Reading a helical binder against Lectin MVL, one mutation at a time

The target is Lectin MVL, a bacterial protein of the sugar-binding lectin family. The sequence used here may be one domain of it.

Target sequence: MASYKVNIPAGPLWSNAEAQQVGPKIAAAHQGNFTGQWTTVVESAMSVVEVELQVENTGIHEFKTDVLAGPLWSNDEAQKLGPQIAASYGAEFTGQWRTIVEGVMSVIQIKYTF

The site is mostly the exposed face of β-strands. Its greasy patches come from V67, L68, I100, V101, V104, M105 and I110, and its aromatic side chains from F63, Y89, Y112 and F114. H61, D66 and R98 add polar and charged spots. The binder is a 77-residue minibinder that meets this surface with its second and third helices.

Starting binder: DDFNPEEKIARLLAAETKEERMQVVEQFMEDNLEQFLEEMEEAMKAGSRKAQREVSQKHMKAEKEMMRLFMESMKEV

This is the structural model for those sequences.
Amino acid sequence: MASYKVNIPAGPLWSNAEAQQVGPKIAAAHQGNFTGQWTTVVESAMSVVEVELQVENTGIHEFKTDVLAGPLWSNDEAQKLGPQIAASYGAEFTGQWRTIVEGVMSVIQIKYTF
Amino acid sequence: DDFNPEEKIARLLAAETKEERMQVVEQFMEDNLEQFLEEMEEAMKAGSRKAQREVSQKHMKAEKEMMRLFMESMKEV
């Protein structure tokens, strides 16, 4: 069983005492555990609380990889063909692509969600 | 290790967890890309469009088969 930590927006928090009361509530809403760590990311407007999630509790596993897509000549072409190519893998196109051999081969990034 | 699609398929089928399967596929995709670049460099030096097409088709086909098997394995719980 794996776990990992994410920072979740909590709205403005003005003190550690407030963060320690609010953090567990936010964590519980995401079926996770508040680690006790928090940070103000926009003064007076937004703080984040660190929540530890189990992989099962997120309900989502993402797997991203680059696949060979044949030559793509422009972003317009990549954005047009990428979704079709990704669909042939049963995946989503992330929008990210690059040419790895000029005029011959590009890759597109595909994503699976489990 | 040297790229061997059959070995990576065997590792995928032997993996017991979803995380292990993802790791096998990540390694396969990395190895396949490296081998593609190496083989394509040789095909371009030879000036052979046929060789370039064959290298591209070979590695694209390998990726499709691996990802097909990966998706099948992830459907089985």
């Amino acid at each position: 069983m794996a776990s990992y930590k994410v920072n979740i927006p909590a709205g403005p928090l003005w003190s550690n005492a407030e963060a320690q009361q609010v953090g567990p509530k936010i964590a519980a809403a995401h079926q996770g555990n508040f680690t006790g760590q928090w940070t103000t990311v926009v003064e007076s407007a937004m703080s984040v609380v660190e929540v530890e999630l189990q992989v099962e509790n997120t309900g989502i596993h993402e797997f991203k990889t680059d696949v060979l897509a044949g030559p793509l000549w422009s972003n317009d072409e990549a954005q047009k063909l990428g979704p079709q190519i990704a669909a042939s893998y049963g995946a989503e196109f992330t929008g990210q692509w690059r040419t790895i051999v000029e005029g011959v081969m590009s890759v597109i990034q595909i994503k699976y969600t489990f | 290790d040297d790229f061997n699609p059959e070995e990576k398929i065997a590792r995928l089928l032997a993996a017991e967890t979803k995380e292990e399967r993802m790791q096998v596929v990540e390694q396969f995709m990395e190895d396949n890309l490296e081998q593609f670049l190496e083989e394509m460099e040789e095909a371009m030096k030879a000036g052979s469009r046929k060789a370039q097409r064959e290298v591209s088709q070979k590695h694209m086909k390998a990726e499709k088969e691996m990802m097909r098997l990966f998706m099948e394995s992830m459907k089985e719980v």

At the outset, helix 2 lays M22, V25, E26, M29, F36, M40 and M44 along the target, while helix 3 brings M60, E63, K64, M67, F70, M71 and M74. Everything said below about structure and binding comes from computed models; nothing was measured in a laboratory. Each round changes the best design so far, called the parent, and compares the result with it. Try guessing each answer before reading it.

Q: Round 1 makes one mutation, M to L at position 67. This helix 3 residue sits against the target's Y89 and Y112. Does a shorter greasy side chain serve here?

A: It comes out ahead in the prediction, and L67 joins the parent. L67 keeps Y89 but loses Y112, and the binder's M60 also lets go of A69. Fewer contacts cannot explain a gain, so the cause stays open; all they show is that leucine still suits the aromatic Y89.

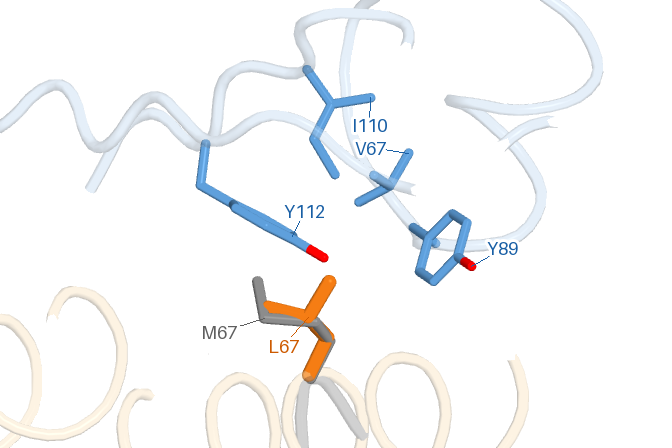
Close-up of M67L with target residues V67, Y89, I110 and Y112; the old side chain is gray, the new one orange and the target's residues blue. Here and below, any dashes link polar atoms that lie close in one sampled model; the text counts only contacts that most of the models share.

Q: Round 2 pairs V to I at position 25 with E to V at position 26. Both helix 2 residues rest on the target's F63. What does extra grease do?

A: The pair comes out level with the parent in the prediction and is not kept. I25 stays on F63, while V26 turns to Y4 and V6. The binder's E30 and L33 gain contacts with V6, N7 and P9, but M22, M29 and M40 each lose one. Gains and losses may simply offset each other.

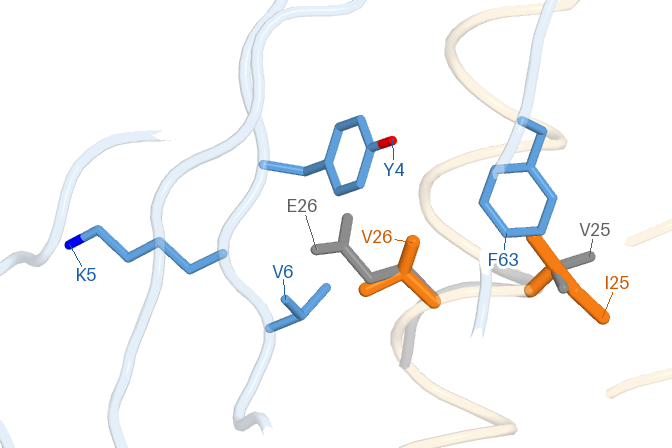
Close-up of V25I and E26V beside target residues Y4, K5, V6 and F63.

Q: Round 3 tries M to F at position 40, where the helix 2 methionine lies on the target's V101 and V104. Is an aromatic ring a better partner for two valines?

A: This one comes out behind in the prediction, and M40 stays. F40 still touches both valines, but the neighbouring M44 loses V101. A likely reason is that the bulky, stiff ring fits less easily here than flexible methionine.

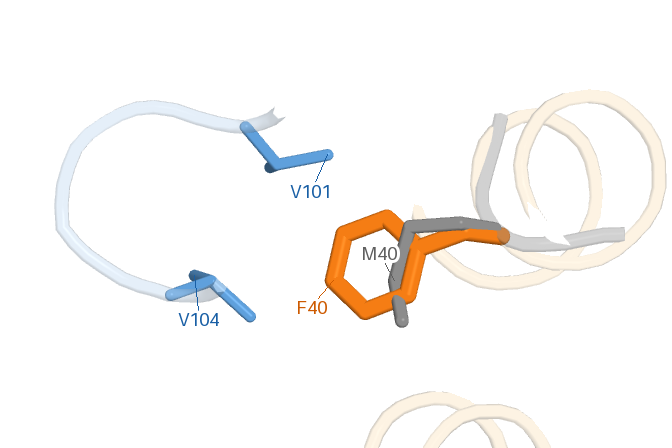
Close-up of M40F with target residues V101 and V104.

Q: Round 4 trims two aromatics: F to M at position 36 and F to V at position 70. F36 covers the target's L68, I100, V101 and M105; F70 covers F63 and F114. Can smaller side chains hold these patches?

A: The double mutant comes out far behind in the prediction, and both phenylalanines stay. The model gives no trustworthy placement, so new contacts cannot be read. Losing two large greasy surfaces at once is a plausible cause, though the round cannot say which loss matters more.

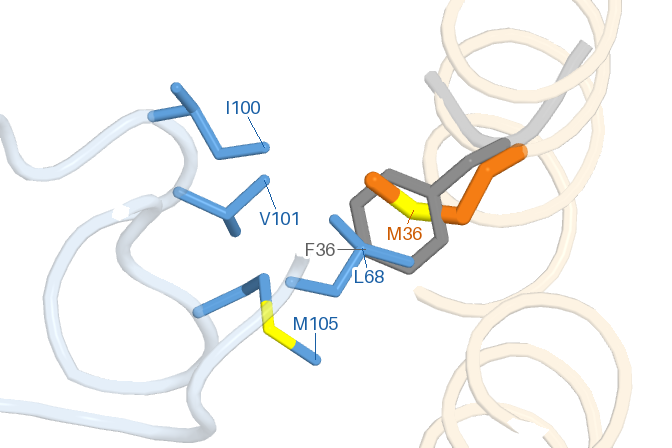
Close-up of F36M with target residues L68, I100, V101 and M105.

Q: Round 5 combines E to V at position 63 with L to P at position 67. E63 lies along the target's V67 and L68 and hydrogen-bonds to the backbone of L68; L67 rests on Y89. What becomes of helix 3?

A: The pair comes out far behind in the prediction and is dropped. Again the model cannot settle the binder on the target. Proline tends to disturb a helix, and valine cannot make the side-chain hydrogen bond of E63; either could contribute, and the round does not separate them.

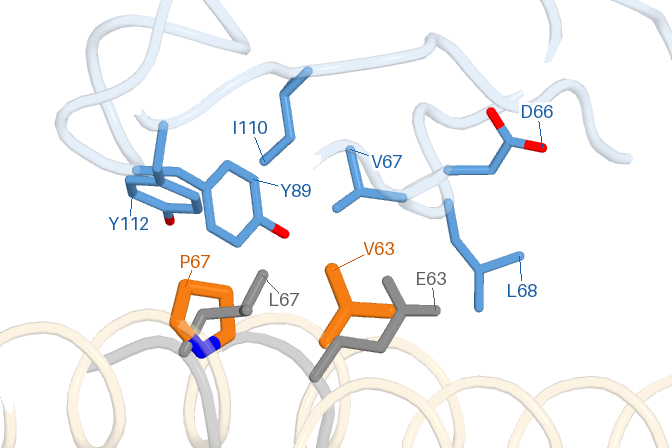
Close-up of E63V and L67P with target residues D66, V67, L68, Y89, I110 and Y112.

Q: Round 6 brings three mutations: N to M at position 32, M to L at position 40 and L to P at position 67. N32 only grazes the target's L68, M40 lies on V101 and V104, and L67 meets Y89. How do they fare together?

A: The trio comes out far behind in the prediction, so the parent is unchanged. No dependable pose emerges. Proline within the helix is again a reasonable suspect, but N32M and M40L are never tested apart from it here.

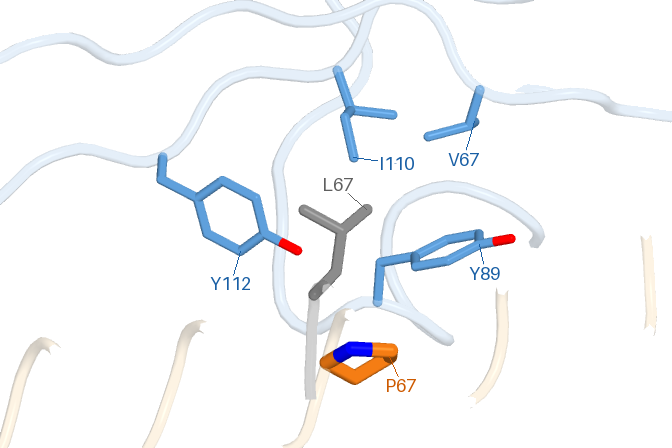
Close-up of L67P with target residues V67, Y89, I110 and Y112.

Q: Round 7 swaps S to R at position 56, in helix 3, where the small serine lightly brushes the target's V104 and M105. Does a long, charged side chain add anything?

A: It comes out level in the prediction, and S56 remains. R56 makes a firmer contact with M105. No charged partner appears for the arginine, which may be why the longer reach brings no advantage.

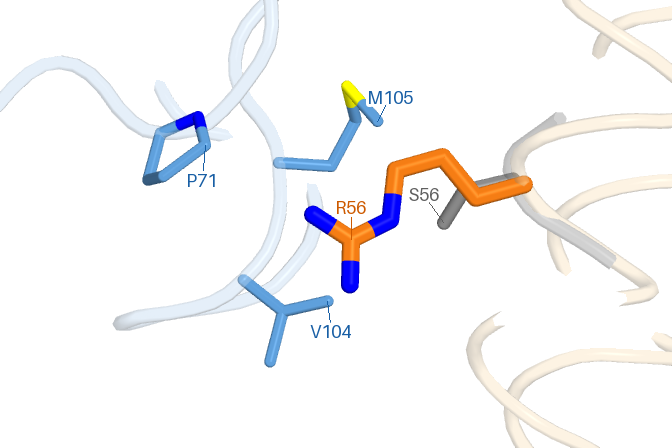
Close-up of S56R with target residues P71, V104 and M105.

Q: Round 8 moves aromatic bulk around: V to F at position 25, F to V at position 70. V25 touches the target's F63, and F70 touches F63 and F114. Is the trade even?

A: The swap comes out far behind in the prediction, and the parent keeps V25 and F70. With no reliable pose, there are no new contacts to compare. Valine offers much less greasy surface than phenylalanine at position 70, which may hurt, but F25 could be at fault too.

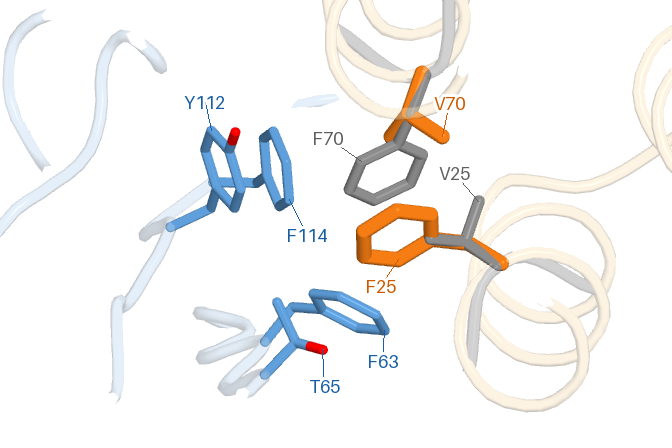
Close-up of V25F and F70V with target residues F63, T65, Y112 and F114.

Q: Round 9 strips a side chain away: E to G at position 26, in helix 2, where E26 leans on the target's F63. How much does that contact count?

A: The mutant comes out level with the parent in the prediction and is not carried forward. G26 merely grazes F63. Glutamate is charged and F63 is greasy, so the lost contact was probably worth little.

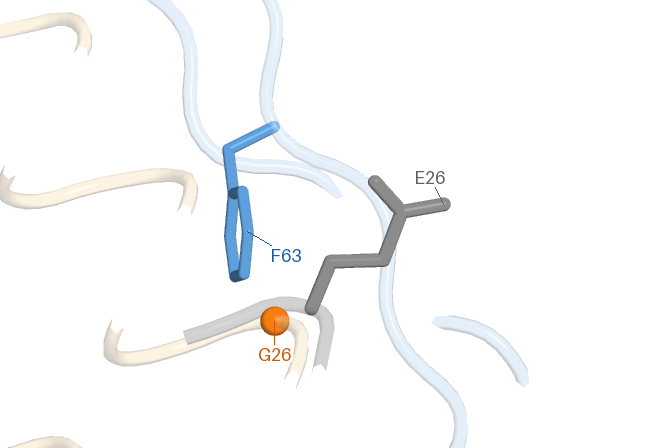
Close-up of E26G with target residue F63.

Q: Round 10 makes three mutations: E to D at position 19, L to E at position 33 and M to P at position 71. E19 grazes the target's H61; L33 lightly touches L68, R98, I100 and V107; M71 lies on Y112 and F114. Do a new charge and a proline help or harm?

A: Together they come out ahead in the prediction, and all three enter the parent. E33 forms a salt bridge with the target's R98, though it also sits near the like-charged D66. D19 still grazes H61. P71 keeps Y112 but drops F114, while F70 gains Y112 and M22 loses F114. The opposite charges of E33 and R98 offer a likely reason, but the round does not isolate that mutation.

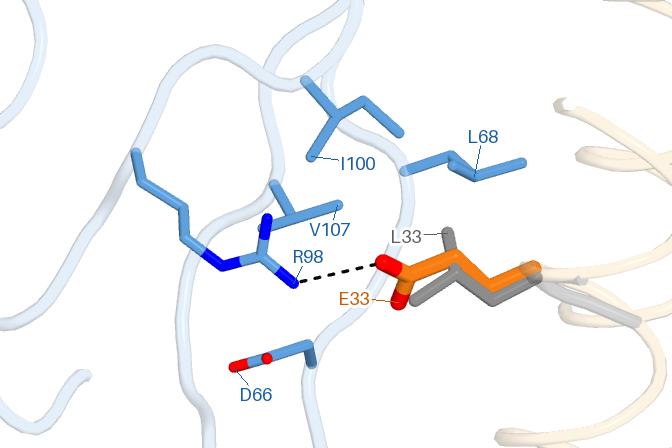
Close-up of L33E with target residues D66, L68, R98, I100 and V107.

Q: Round 11 sets E to K at position 26, F to D at position 70 and M to Y at position 74. In the parent, E26 touches the target's F63, F70 touches F63, Y112 and F114, and M74 touches F114. Can this corner take such a change in character?

A: The triple mutant comes out far behind in the prediction, and none of it is kept. The model finds no convincing pose. A charged aspartate is a poor match for three aromatic residues, a probable contributor, although K26 and Y74 change at the same time.

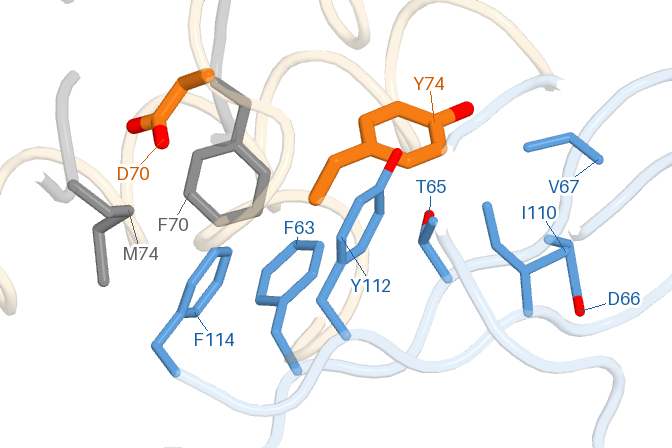
Close-up of F70D and M74Y with target residues F63, T65, D66, V67, I110, Y112 and F114.

Q: Round 12 pairs V to M at position 25 with L to V at position 69. V25 rests on the target's F63; L69, in helix 3, has no lasting contact with the target. Does the longer side chain pay off?

A: The pair comes out ahead in the prediction, and both mutations join the parent. M25 stays on F63 and E33 gains I100, while E63 loses V67. V69 still makes no steady contact. Methionine's longer, flexible side chain may suit F63 better, but L69V could also play a part.

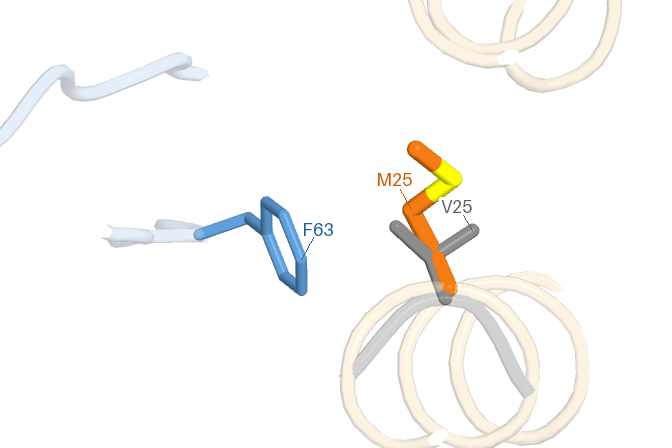
Close-up of V25M with target residue F63.

Q: Round 13 introduces three lysines: M to K at position 25, E to K at position 26 and M to K at position 74. M25 and E26 both rest on the target's F63, and M74 rests on F114. What does positive charge do here?

A: The lysines come out far behind in the prediction and are discarded. The whole pose shifts. K25 only skims F63, K26 holds it, and K74 loses its hold on the target. M22 also leaves H61 and M29 leaves V67, while E63 gains V67. Charge replacing grease beside aromatic residues is the likely trouble, with the blame shared among the three.

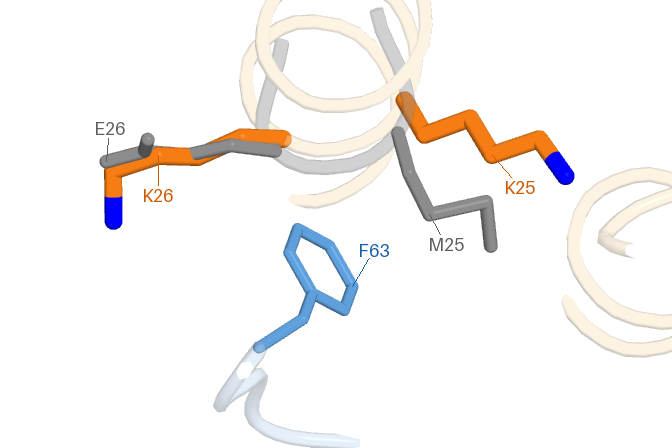
Close-up of M25K and E26K with target residue F63.

Q: Round 14 changes A to G at position 15, E to A at position 42 and K to R at position 64. The first two have no steady contact with the target; K64 lies against Y89. Does anything move?

A: The variant comes out level in the prediction, and the parent stands. R64 remains on Y89, and E63 gains V67. Arginine is long and positively charged like lysine, which fits the lack of change.

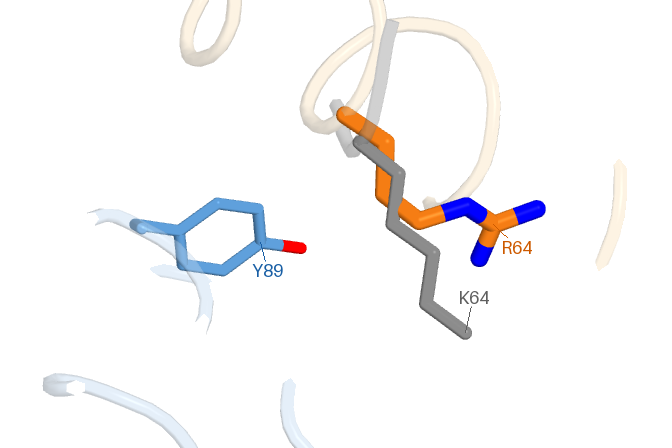
Close-up of K64R with target residue Y89.

Q: Round 15 takes D to S at position 1 and E to Q at position 63. D1 is clear of the target; E63 touches L68 and hydrogen-bonds to its backbone. Is the negative charge at 63 needed?

A: The pair comes out level in the prediction, so neither mutation is adopted. Q63 keeps the L68 bond, adds one to Y89, and touches V67 and Y89 as well. Glutamine is polar but uncharged, so the charge itself seems dispensable. Why the extra contacts bring no gain is unclear.

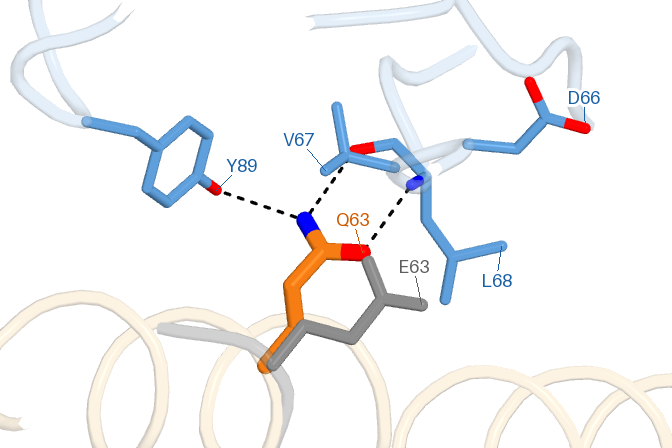
Close-up of E63Q with target residues D66, V67, L68 and Y89.

Q: Round 16 tests M to I at position 25 alone. M25 lies on the target's F63. Will another greasy side chain do the same job?

A: Isoleucine comes out behind in the prediction, and M25 stays. I25 still meets F63 and E63 gains V67, but K18 loses H61 and L67 loses Y112. Isoleucine is shorter and stiffer than methionine, a likely handicap.

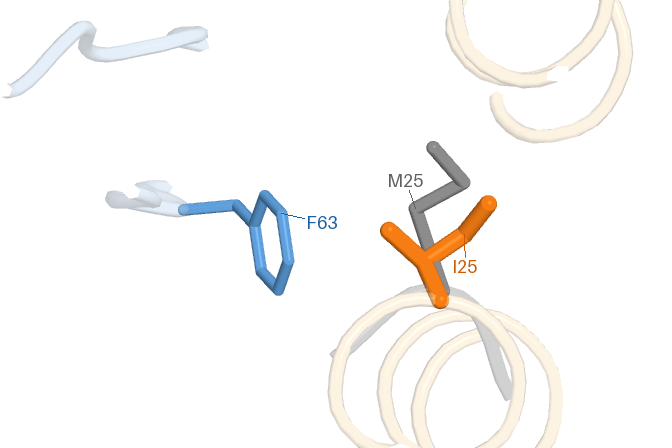
Close-up of M25I with target residue F63.

Q: Round 17 joins K to Y at position 18, E to W at position 63 and F to V at position 70. K18 touches the target's H61, E63 is bonded to the backbone of L68, and F70 covers F63, Y112 and F114. Can new aromatics make up for a lost one?

A: The combination comes out far behind in the prediction, and the parent holds. The model offers no credible pose. Tryptophan cannot replace the acid's bond to L68 in kind, and valine shrinks the greasy surface at 70; both may matter, and neither is isolated.

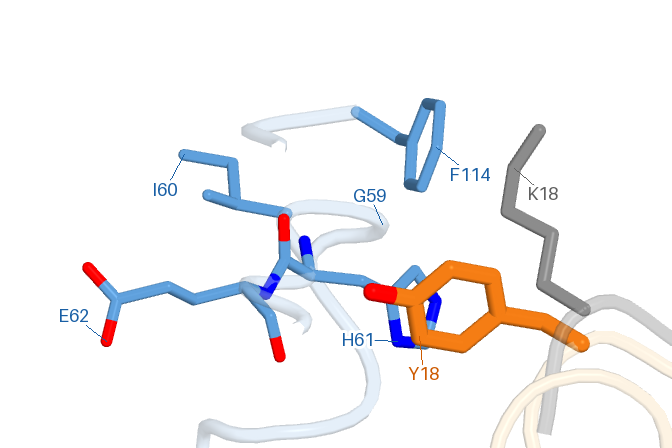
Close-up of K18Y with target residues G59, I60, H61, E62 and F114.

The best design overall is the parent set in round 12. It carries E19D, V25M, L33E, M67L, L69V and M71P, and comes out far ahead of the starting binder in the prediction.

Final binder: DDFNPEEKIARLLAAETKDERMQVMEQFMEDNEEQFLEEMEEAMKAGSRKAQREVSQKHMKAEKEMLRVFPESMKEV

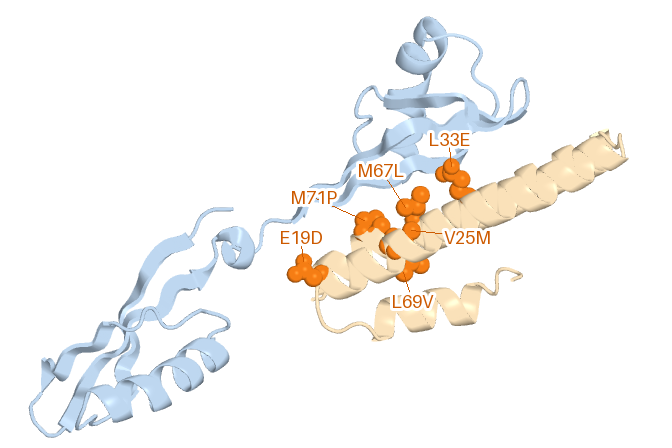
The whole final complex, with the target pale blue, the binder pale orange, and the side chains that differ from the start shown as orange spheres.

What does this target want from a binder? The predictions favor a greasy, mostly flexible face. At position 25, against F63, methionine is preferred to isoleucine, and lysine appears only in a failing group. At position 40, over V101 and V104, methionine is preferred to phenylalanine. Leucine serves at 67 beside Y89, whereas both sets containing proline there fall far behind. Proline at 71, nearer the chain's end, is part of a set that gains, so proline is not barred everywhere in helix 3.

Large aromatics look valuable at 36, over L68, I100, V101 and M105, and at 70, among F63, Y112 and F114. Every set that replaces F70 falls far behind, yet none changes it alone, so that lesson is strong but not proven. Keeping M74 greasy is also sensible, with the same doubt.

Polar groups earn a place where they have a partner. Glutamate at 33 can pair with R98, and glutamate or glutamine at 63 can bond to the backbone of L68. Either lysine or arginine appears to suit 64, beside Y89. Position 26 is forgiving, since even glycine there holds level. The main things to avoid are charge set against the aromatic cluster, proline at 67, and trading away several greasy contacts at once.